The starting design is a 65-residue helical minibinder that sits against the strands and adjoining loops of its target, a PaaI family thioesterase from Paracoccaceae. All structures and binding effects here are inferred by computation, not observed.

Target sequence: MTLATPPVTPPAPTPDMRGFGDYVGTRTIAIRPNWGLVELDLDAWHLNGIPTVHGGVLLTLLDHACGAALTHGSDKALGRAAVTLSLNASFVRGVTGGKIFGIGTCVKRGRSIAFCDAQVEDETGRLIAKASGSFKMMK

Starting binder: MDEERRRAVAAFIRKGIIELRGEPDDEKVRANLKELLSSSEVEFTDDEIREIEKAVEKAIEKRNQ

This is the structural model for those sequences.
């Protein structure tokens, strides 16, 4: 019998949560032109049944990192102006806890569609996941 | 320092190192790190702050070689 950390209940939704990303717990740390840094503190409820971090959680972090990379400056309103059209991810390494970082880069900004790359690293810089995506820039 | 504090220090060092990738200007990296430290929920000791700054300075020196 293996001792496992008991499941932790996800935080209850609150009126100031802006959506799924806030519910998962992904947070923007830094925004620069065409670049963004996002972090997530892993809890037991982020894990699948193996356990390792759920692929959906990694996709959320990758998507948020791309969105952060599309924001100019620190104005949160600009970060809400893009809709994901495609996101293609490879999950390279499992992780069961600690802090993970999403790092996004806008590689091409067209008139209405932007293309971003993103990756997830752990606290020691090991690659956890990577993605490429396309985003519709909204007004 | 206990395990929780070690993890917090490591996470801030990682943030600072990642900041180098997004910012080629060494002085802006230093300024961004100071802002991250000042807004941190964790109250780092002076020794912990020096450790974080030293690790990031070492990374700046390495990329300038």
């Amino acid at each position: 019998m293996t001792l496992a950390t008991p499941p932790v209940t996800p935080p209850a939704p609150t009126p100031d949560m802006r959506g799924f990303g806030d519910y998962v717990g992904t947070r923007t740390i830094a925004i620069r032109p065409n670049w963004g840094l996002v972090e997530l503190d892993l809890d037991a409820w982020h894990l699948n049944g193996i356990p390792t971090v759920h692929g959906g959680v990694l996709l959320t972090l990758l998507d948020h990192a791309c969105g952060a990379a599309l924001t100019h400056g620190s104005d949160k309103a600009l970060g809400r102006a893009a809709v994901t059209l495609s996101l293609n991810a490879s999950f390279v390494r499992g992780v069961t806890g600690g802090k993970i970082f999403g790092i996004g880069t806008c590689v091409k900004r067209g008139r209405s569609i932007a293309f971003c790359d993103a990756q997830v690293e752990d606290e020691t810089g090991r690659l956890i996941a990577k993605a490429s995506g396309s985003f519709k820039m909204m007004k | 320092m206990d395990e929780e504090r070690r993890r917090a220090v490591a996470a801030f060092i990682r943030k600072g190192i990642i900041e180098l990738r997004g910012e080629p200007d060494d002085e802006k990296v230093r300024a961004n790190l100071k802002e991250l430290l000042s807004s941190s929920e964790v109250e780092f000791t002076d020794d912990e702050i020096r450790e974080i700054e030293k690790a990031v300075e070492k990374a700046i020196e390495k990329r300038n070689q």

The binder's first helix makes most of the contacts. Its I18 rests on target W35, L37, F101 and I103, while its R7, K15, E19 and R21 form salt bridges with target E123, E39, R32 and E121, respectively. Every mutation is made in the binder, and each mutant is built on and compared with the baseline, the best design so far.

Problem. Is E to L at position 19 predicted to improve or spoil binding?

Solution. It is predicted to improve it. This first-helix residue trades its salt bridge with target R32 for a backbone hydrogen bond, and binder R21 and E23 also gain contact with R32. Leucine may suit the nearby hydrophobic patch better than a charge does. This becomes the baseline.

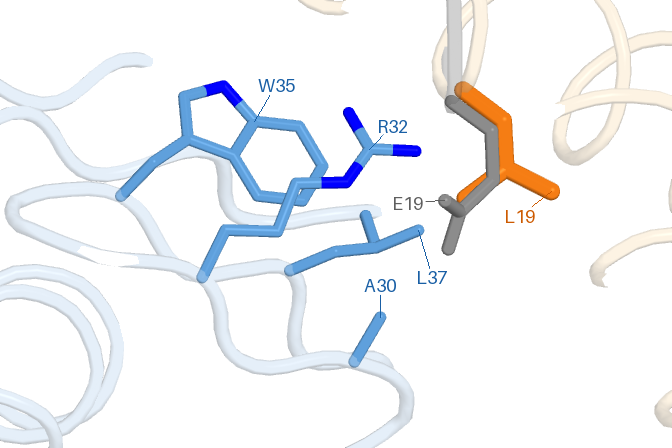
E to L at position 19 beside target R32, W35 and L37, with the old side chain gray, the new one orange and target residues blue. In every panel, a dashed line is a polar contact in that particular model; the description keeps to bonds found in a majority of the models.

Problem. How do R to Q at position 14 and N to L at position 32 affect complex formation?

Solution. It is predicted to be strongly favoured. Q14 keeps arginine's contacts with target F101 and E123 but releases T124 and G125. In the second helix, L32 gives up a hydrogen bond to target R32 and only grazes A30. Binder E23 now forms a salt bridge with R32. Neither mutation can be credited alone, and both enter the baseline.

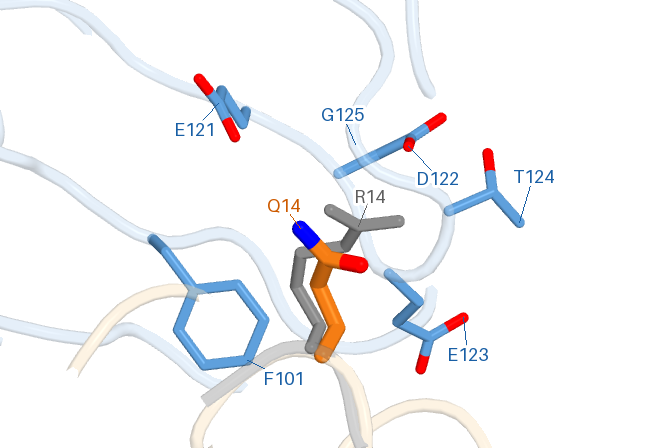
R to Q at position 14, near target F101, E123, T124 and G125.

Problem. Would L to V at position 19 with P to Y at position 24 give a better binder?

Solution. No, a far worse one is predicted. L19 lies against target L37 in the baseline, and the shorter valine scarcely reaches it. Loop residue Y24 loses proline's faint contact with target R32. Either change could be responsible, and neither is kept.

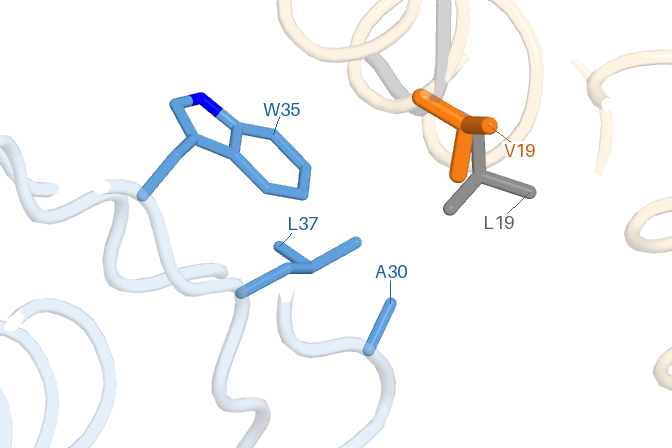
L to V at position 19, beside target A30, W35 and L37.

Problem. What do K to L at position 15 and L to F at position 19 do to affinity?

Solution. Predicted affinity falls sharply. F19 reaches target A30 and W35 as well as L37, but L15 loses lysine's salt bridge with target E39 and its contact with I29. The added aromatic surface may fit poorly or fail to repay those losses. The baseline stays.

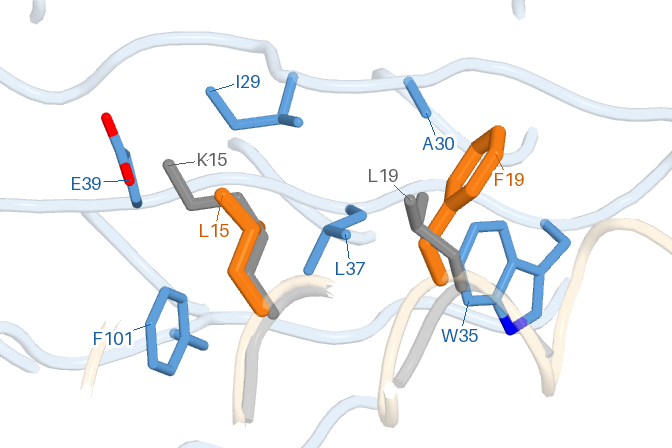
K to L at position 15 and L to F at position 19, near target I29, W35, L37 and E39.

Problem. Do K to I at position 15 and L to I at position 36 tend to help or hinder binding?

Solution. They are predicted to hinder it. I15 retains contact with target I29 and F101 but cannot pair with E39. In the second helix, I36 only brushes I29, where leucine sat snugly. Both losses may count, and the mutant is dropped.

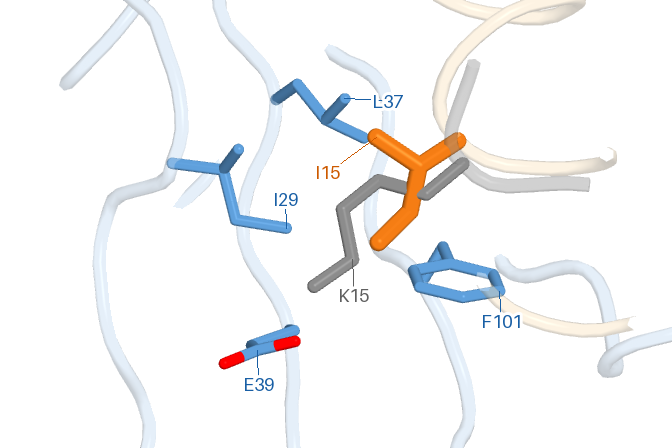
K to I at position 15, with target I29, E39 and F101.

Problem. What follows for complex formation from K to G at position 15 and E to D at position 23?

Solution. It is predicted to be disfavoured. Loop residue D23 preserves the salt bridge with target R32, whereas G15 loses the one with E39 and hardly meets F101. That suggests position 15 is the problem, especially as glycine tends to destabilize helices. Neither is kept.

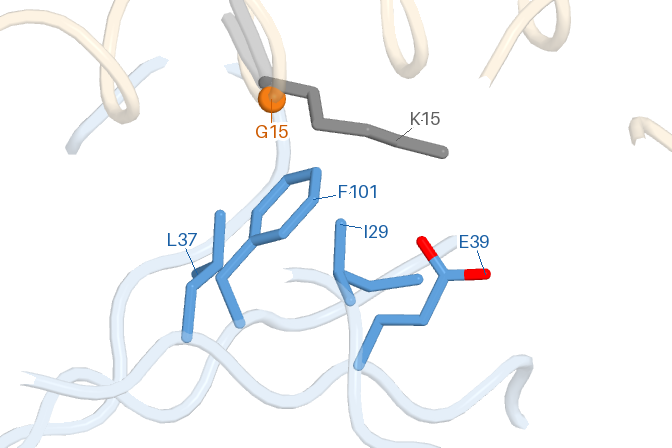
K to G at position 15, near target I29, E39 and F101.

Problem. Would ordering G to I at position 22 give a better binder?

Solution. No, the prediction is far worse. G22, at the end of the first helix, makes a backbone hydrogen bond to target R32. Isoleucine replaces this with contacts to W35 and I103, and binder I18 loses W35. The bulk probably obstructs a close approach, so glycine stays.

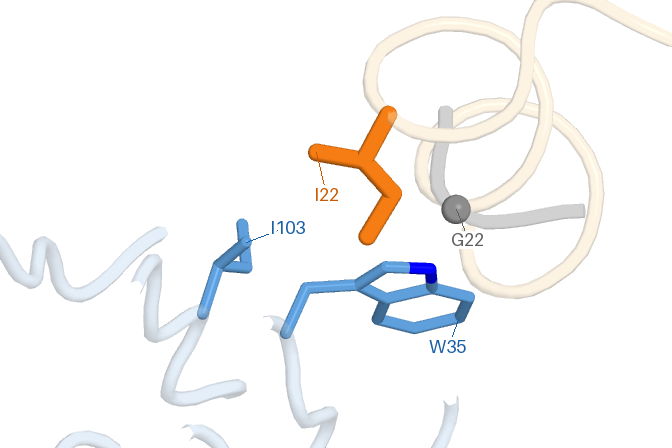
G to I at position 22, beside target W35 and I103.

Problem. How does affinity respond to I to M at position 18 with L to Y at position 19?

Solution. Expected affinity drops steeply. The original pair covers the hydrophobic patch around target L37. The mutant cannot be placed reliably on the target, so no new contacts explain the result. It is discarded.

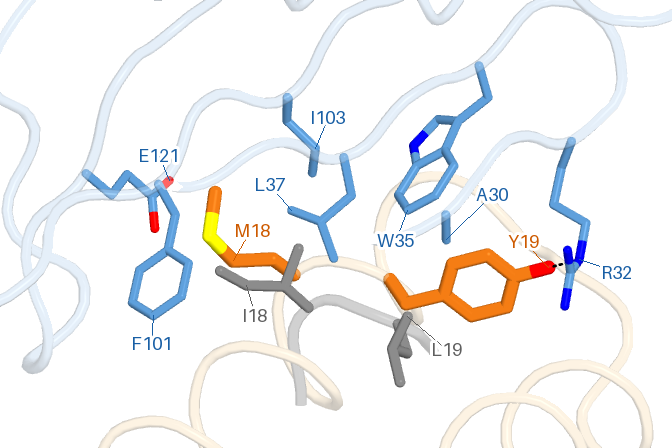
I to M at position 18 and L to Y at position 19, with target W35, L37, F101 and I103.

Problem. Does Q to N at position 14 tend to improve or spoil binding?

Solution. It is predicted to spoil it. Asparagine gains a hydrogen bond to the backbone of target D122 and keeps E123, but leaves F101. Binder R7 and A11 also lose contacts. The shorter amide probably cannot span both F101 and E123, so glutamine stays.

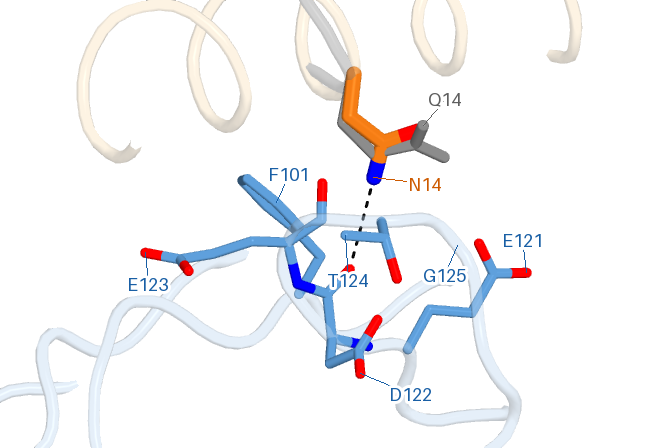
Q to N at position 14, near target F101, D122 and E123.

Problem. What is the outcome for complex formation of E to Q at position 23 with L to I at position 36?

Solution. It is predicted to be strongly disfavoured. Neutral Q23 loses the salt bridge and most contact with target R32, while I36 still rests on target I29. The loosened hold on R32 is a plausible cause, though it is not isolated. The baseline stands.

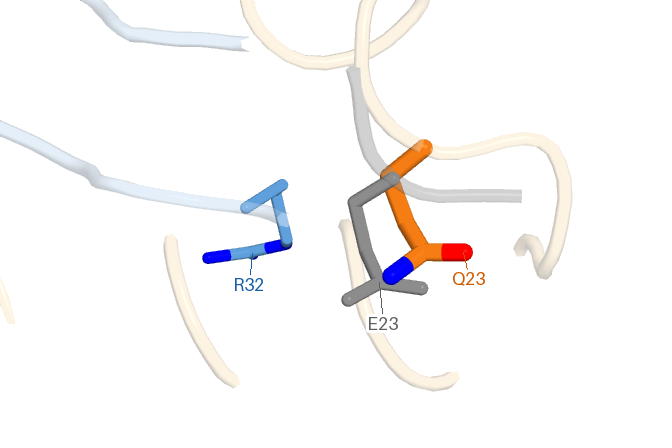
E to Q at position 23, beside target R32.

Problem. Would A to Q at position 10 with E to F at position 23 make a better binder?

Solution. Yes, a better one is predicted. F23 forfeits the salt bridge but lies against target A30, R32 and W35, where a ring can cover both nonpolar surface and arginine's flat end. First-helix Q10 only skims target E123 and T124. The contacts point to F23, without proving it, and both join the baseline.

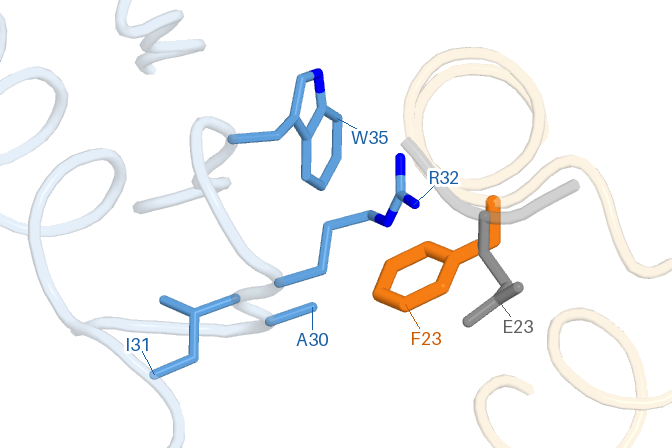
E to F at position 23, with target A30, R32 and W35.

Problem. What effect does S to A at position 38 have on affinity?

Solution. No discernible effect is predicted. Neither side chain at this second-helix position makes lasting contact with the target, which probably explains the indifference. Serine stays.

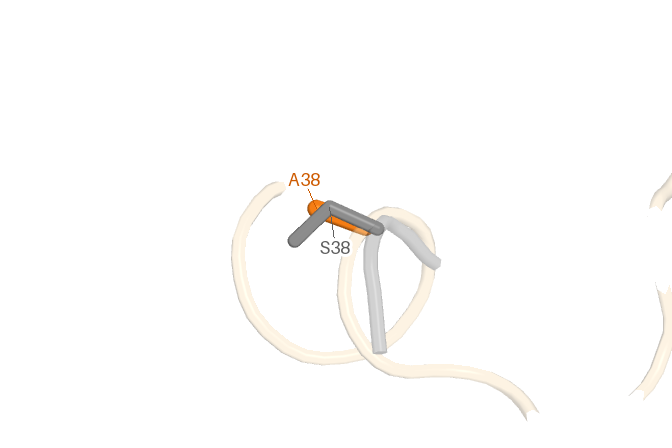
S to A at position 38, with no target residue near enough to draw.

Problem. Is A to M at position 11 likely to help or harm binding?

Solution. It is predicted to harm it greatly. Alanine fits against target K99 and E123. Methionine keeps K99 and swaps E123 for F101, while binder K15 loses target I29 and binder L19 loses target L37. The longer side chain may lever the first helix out of position, and it is not kept.

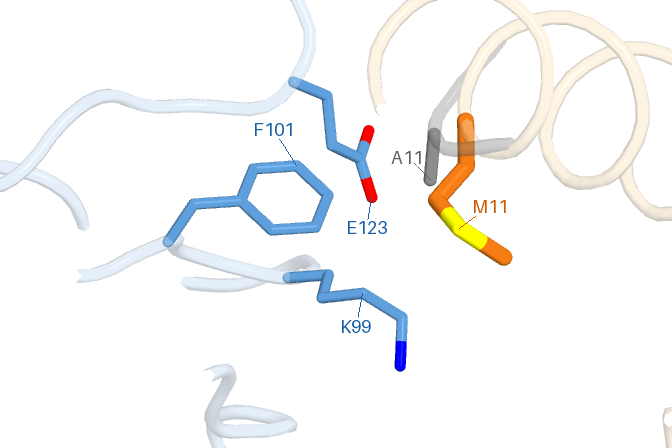
A to M at position 11, near target K99, F101 and E123.

Problem. How does complex formation fare with A to E at position 11 and L to F at position 36?

Solution. It is predicted to be disfavoured. E11 keeps alanine's contacts but brings a negative charge near target D41, and binder L19 again loses target L37. F36 still meets target I29. Crowding or repulsion at position 11 seems the likelier cause. Both are dropped.

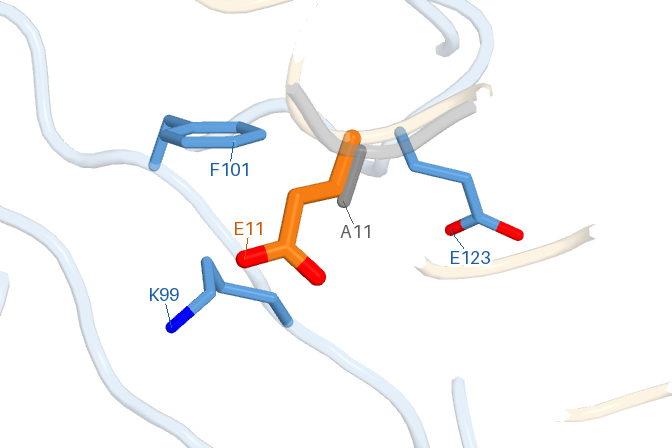
A to E at position 11, near target K99, F101 and E123.

Problem. Would Q to G at position 14 with L to E at position 19 be a better binder to order?

Solution. No, it is predicted to be far worse. The side chain that met target F101 and E123 is gone, and a charge replaces the leucine on target L37. Either might hurt, but no dependable bound arrangement emerges to show how. The baseline holds.

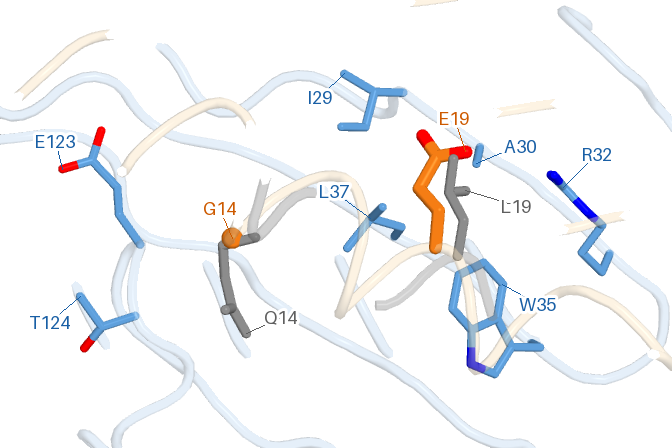
Q to G at position 14 and L to E at position 19, with target W35, L37 and E123.

Problem. Where does affinity go with I to L at position 18 and F to L at position 23?

Solution. Computed affinity decreases. L18 keeps target L37, F101 and I103 but loses W35. L23 keeps R32 but loses A30 and W35. Leaving the tryptophan less covered may be the cost, and the mutant is set aside.

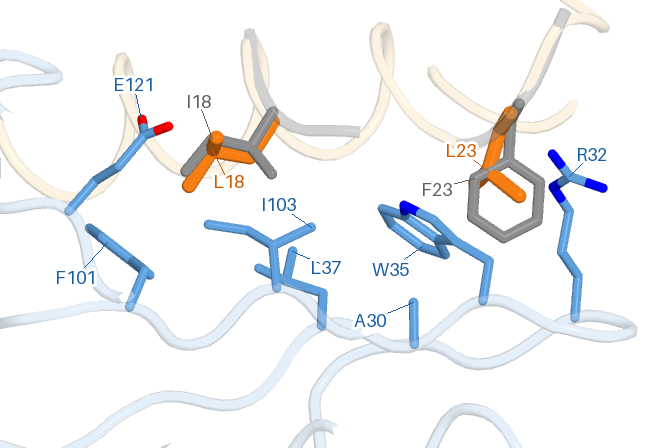
I to L at position 18 and F to L at position 23, around target R32, W35 and L37.

Problem. Do R to K at position 7 and R to K at position 21 improve or spoil binding?

Solution. They are predicted to spoil it. K21 maintains the salt bridge with target E121. K7 loses arginine's salt bridge with target E123 and its hydrogen bond to the G97 backbone, suggesting that arginine's reach and multiple donors matter there. Both arginines stay.

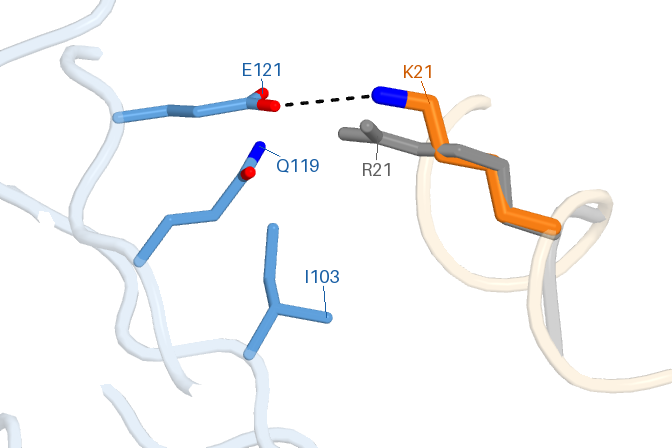
R to K at position 21, near target I103, Q119 and E121.

Problem. What happens to complex formation with I to L at position 18 and E to I at position 51?

Solution. It is predicted to be essentially unaffected. L18 again loses only target W35, and position 51, in the third helix, has no stable target contact before or after. Leucine thus seems tolerable at 18, which suggests that losing F23 caused the earlier decline. The baseline is unchanged.

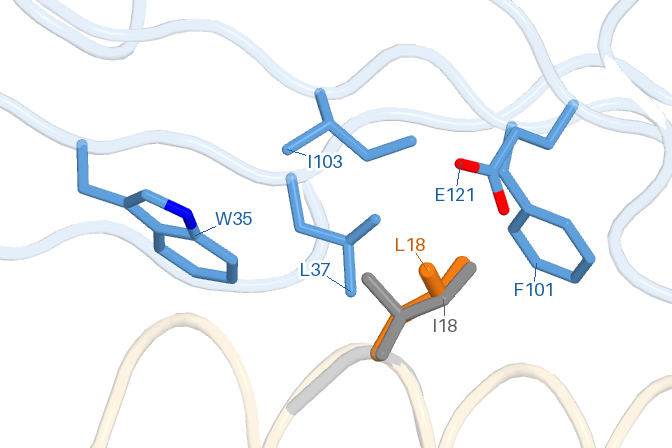
I to L at position 18, among target W35, L37, F101 and I103.

Problem. Would Q to N at position 14 with L to A at position 19 yield a better binder?

Solution. No, a much worse one is predicted. N14 again exchanges target F101 for the D122 backbone, and A19 loses L37, merely grazing W35. Asparagine alone cost less on an earlier baseline, so trimming leucine probably adds to the damage. Neither is kept.

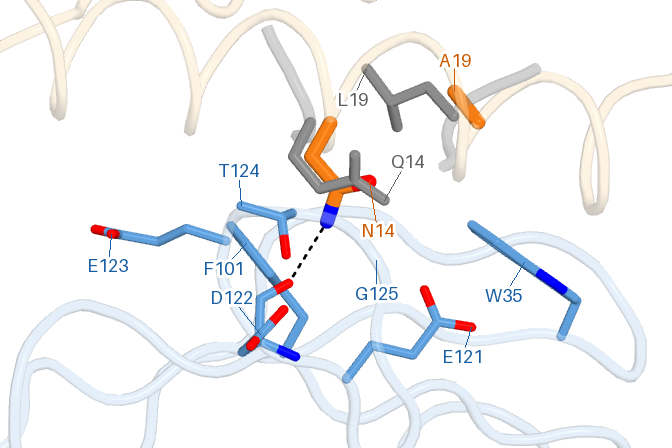
Q to N at position 14 and L to A at position 19, with target W35, F101 and D122.

The best design carries Q10, Q14, L19, F23 and L32. It has a confidently modelled interface and is predicted to bind far better than the start.

Final binder: MDEERRRAVQAFIQKGIILLRGFPDDEKVRALLKELLSSSEVEFTDDEIREIEKAVEKAIEKRNQ

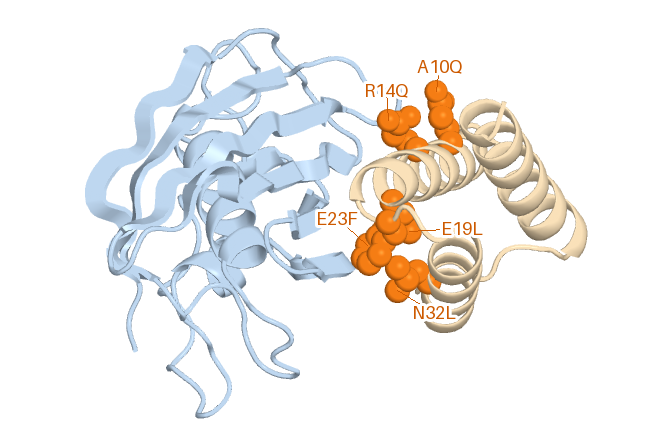
The final complex, with the target pale blue, the binder pale orange and side chains that differ from the start as orange spheres.

Against this target, the predictions favour a well-fitted hydrophobic centre: isoleucine or leucine at binder position 18 on target L37, F101 and I103, leucine at 19 on L37, and phenylalanine at 23 across A30, R32 and W35. Binder L36 adds contact with target I29, and binder Q14 spans target F101 and E123. Around this centre, they favour binder R7 for target E123 and G97, lysine at 15 for target E39, and a retained positive charge at 21 for target E121, though several of these preferences rest on paired mutations.

The predictions argue against enlarging binder A11 or G22, shortening Q14, removing the charge at 15, or replacing L19 with smaller, aromatic or acidic residues. Changes away from the interface, at 38 and 51, show no predicted benefit, and an added contact is a poor bargain when neighbouring residues lose theirs.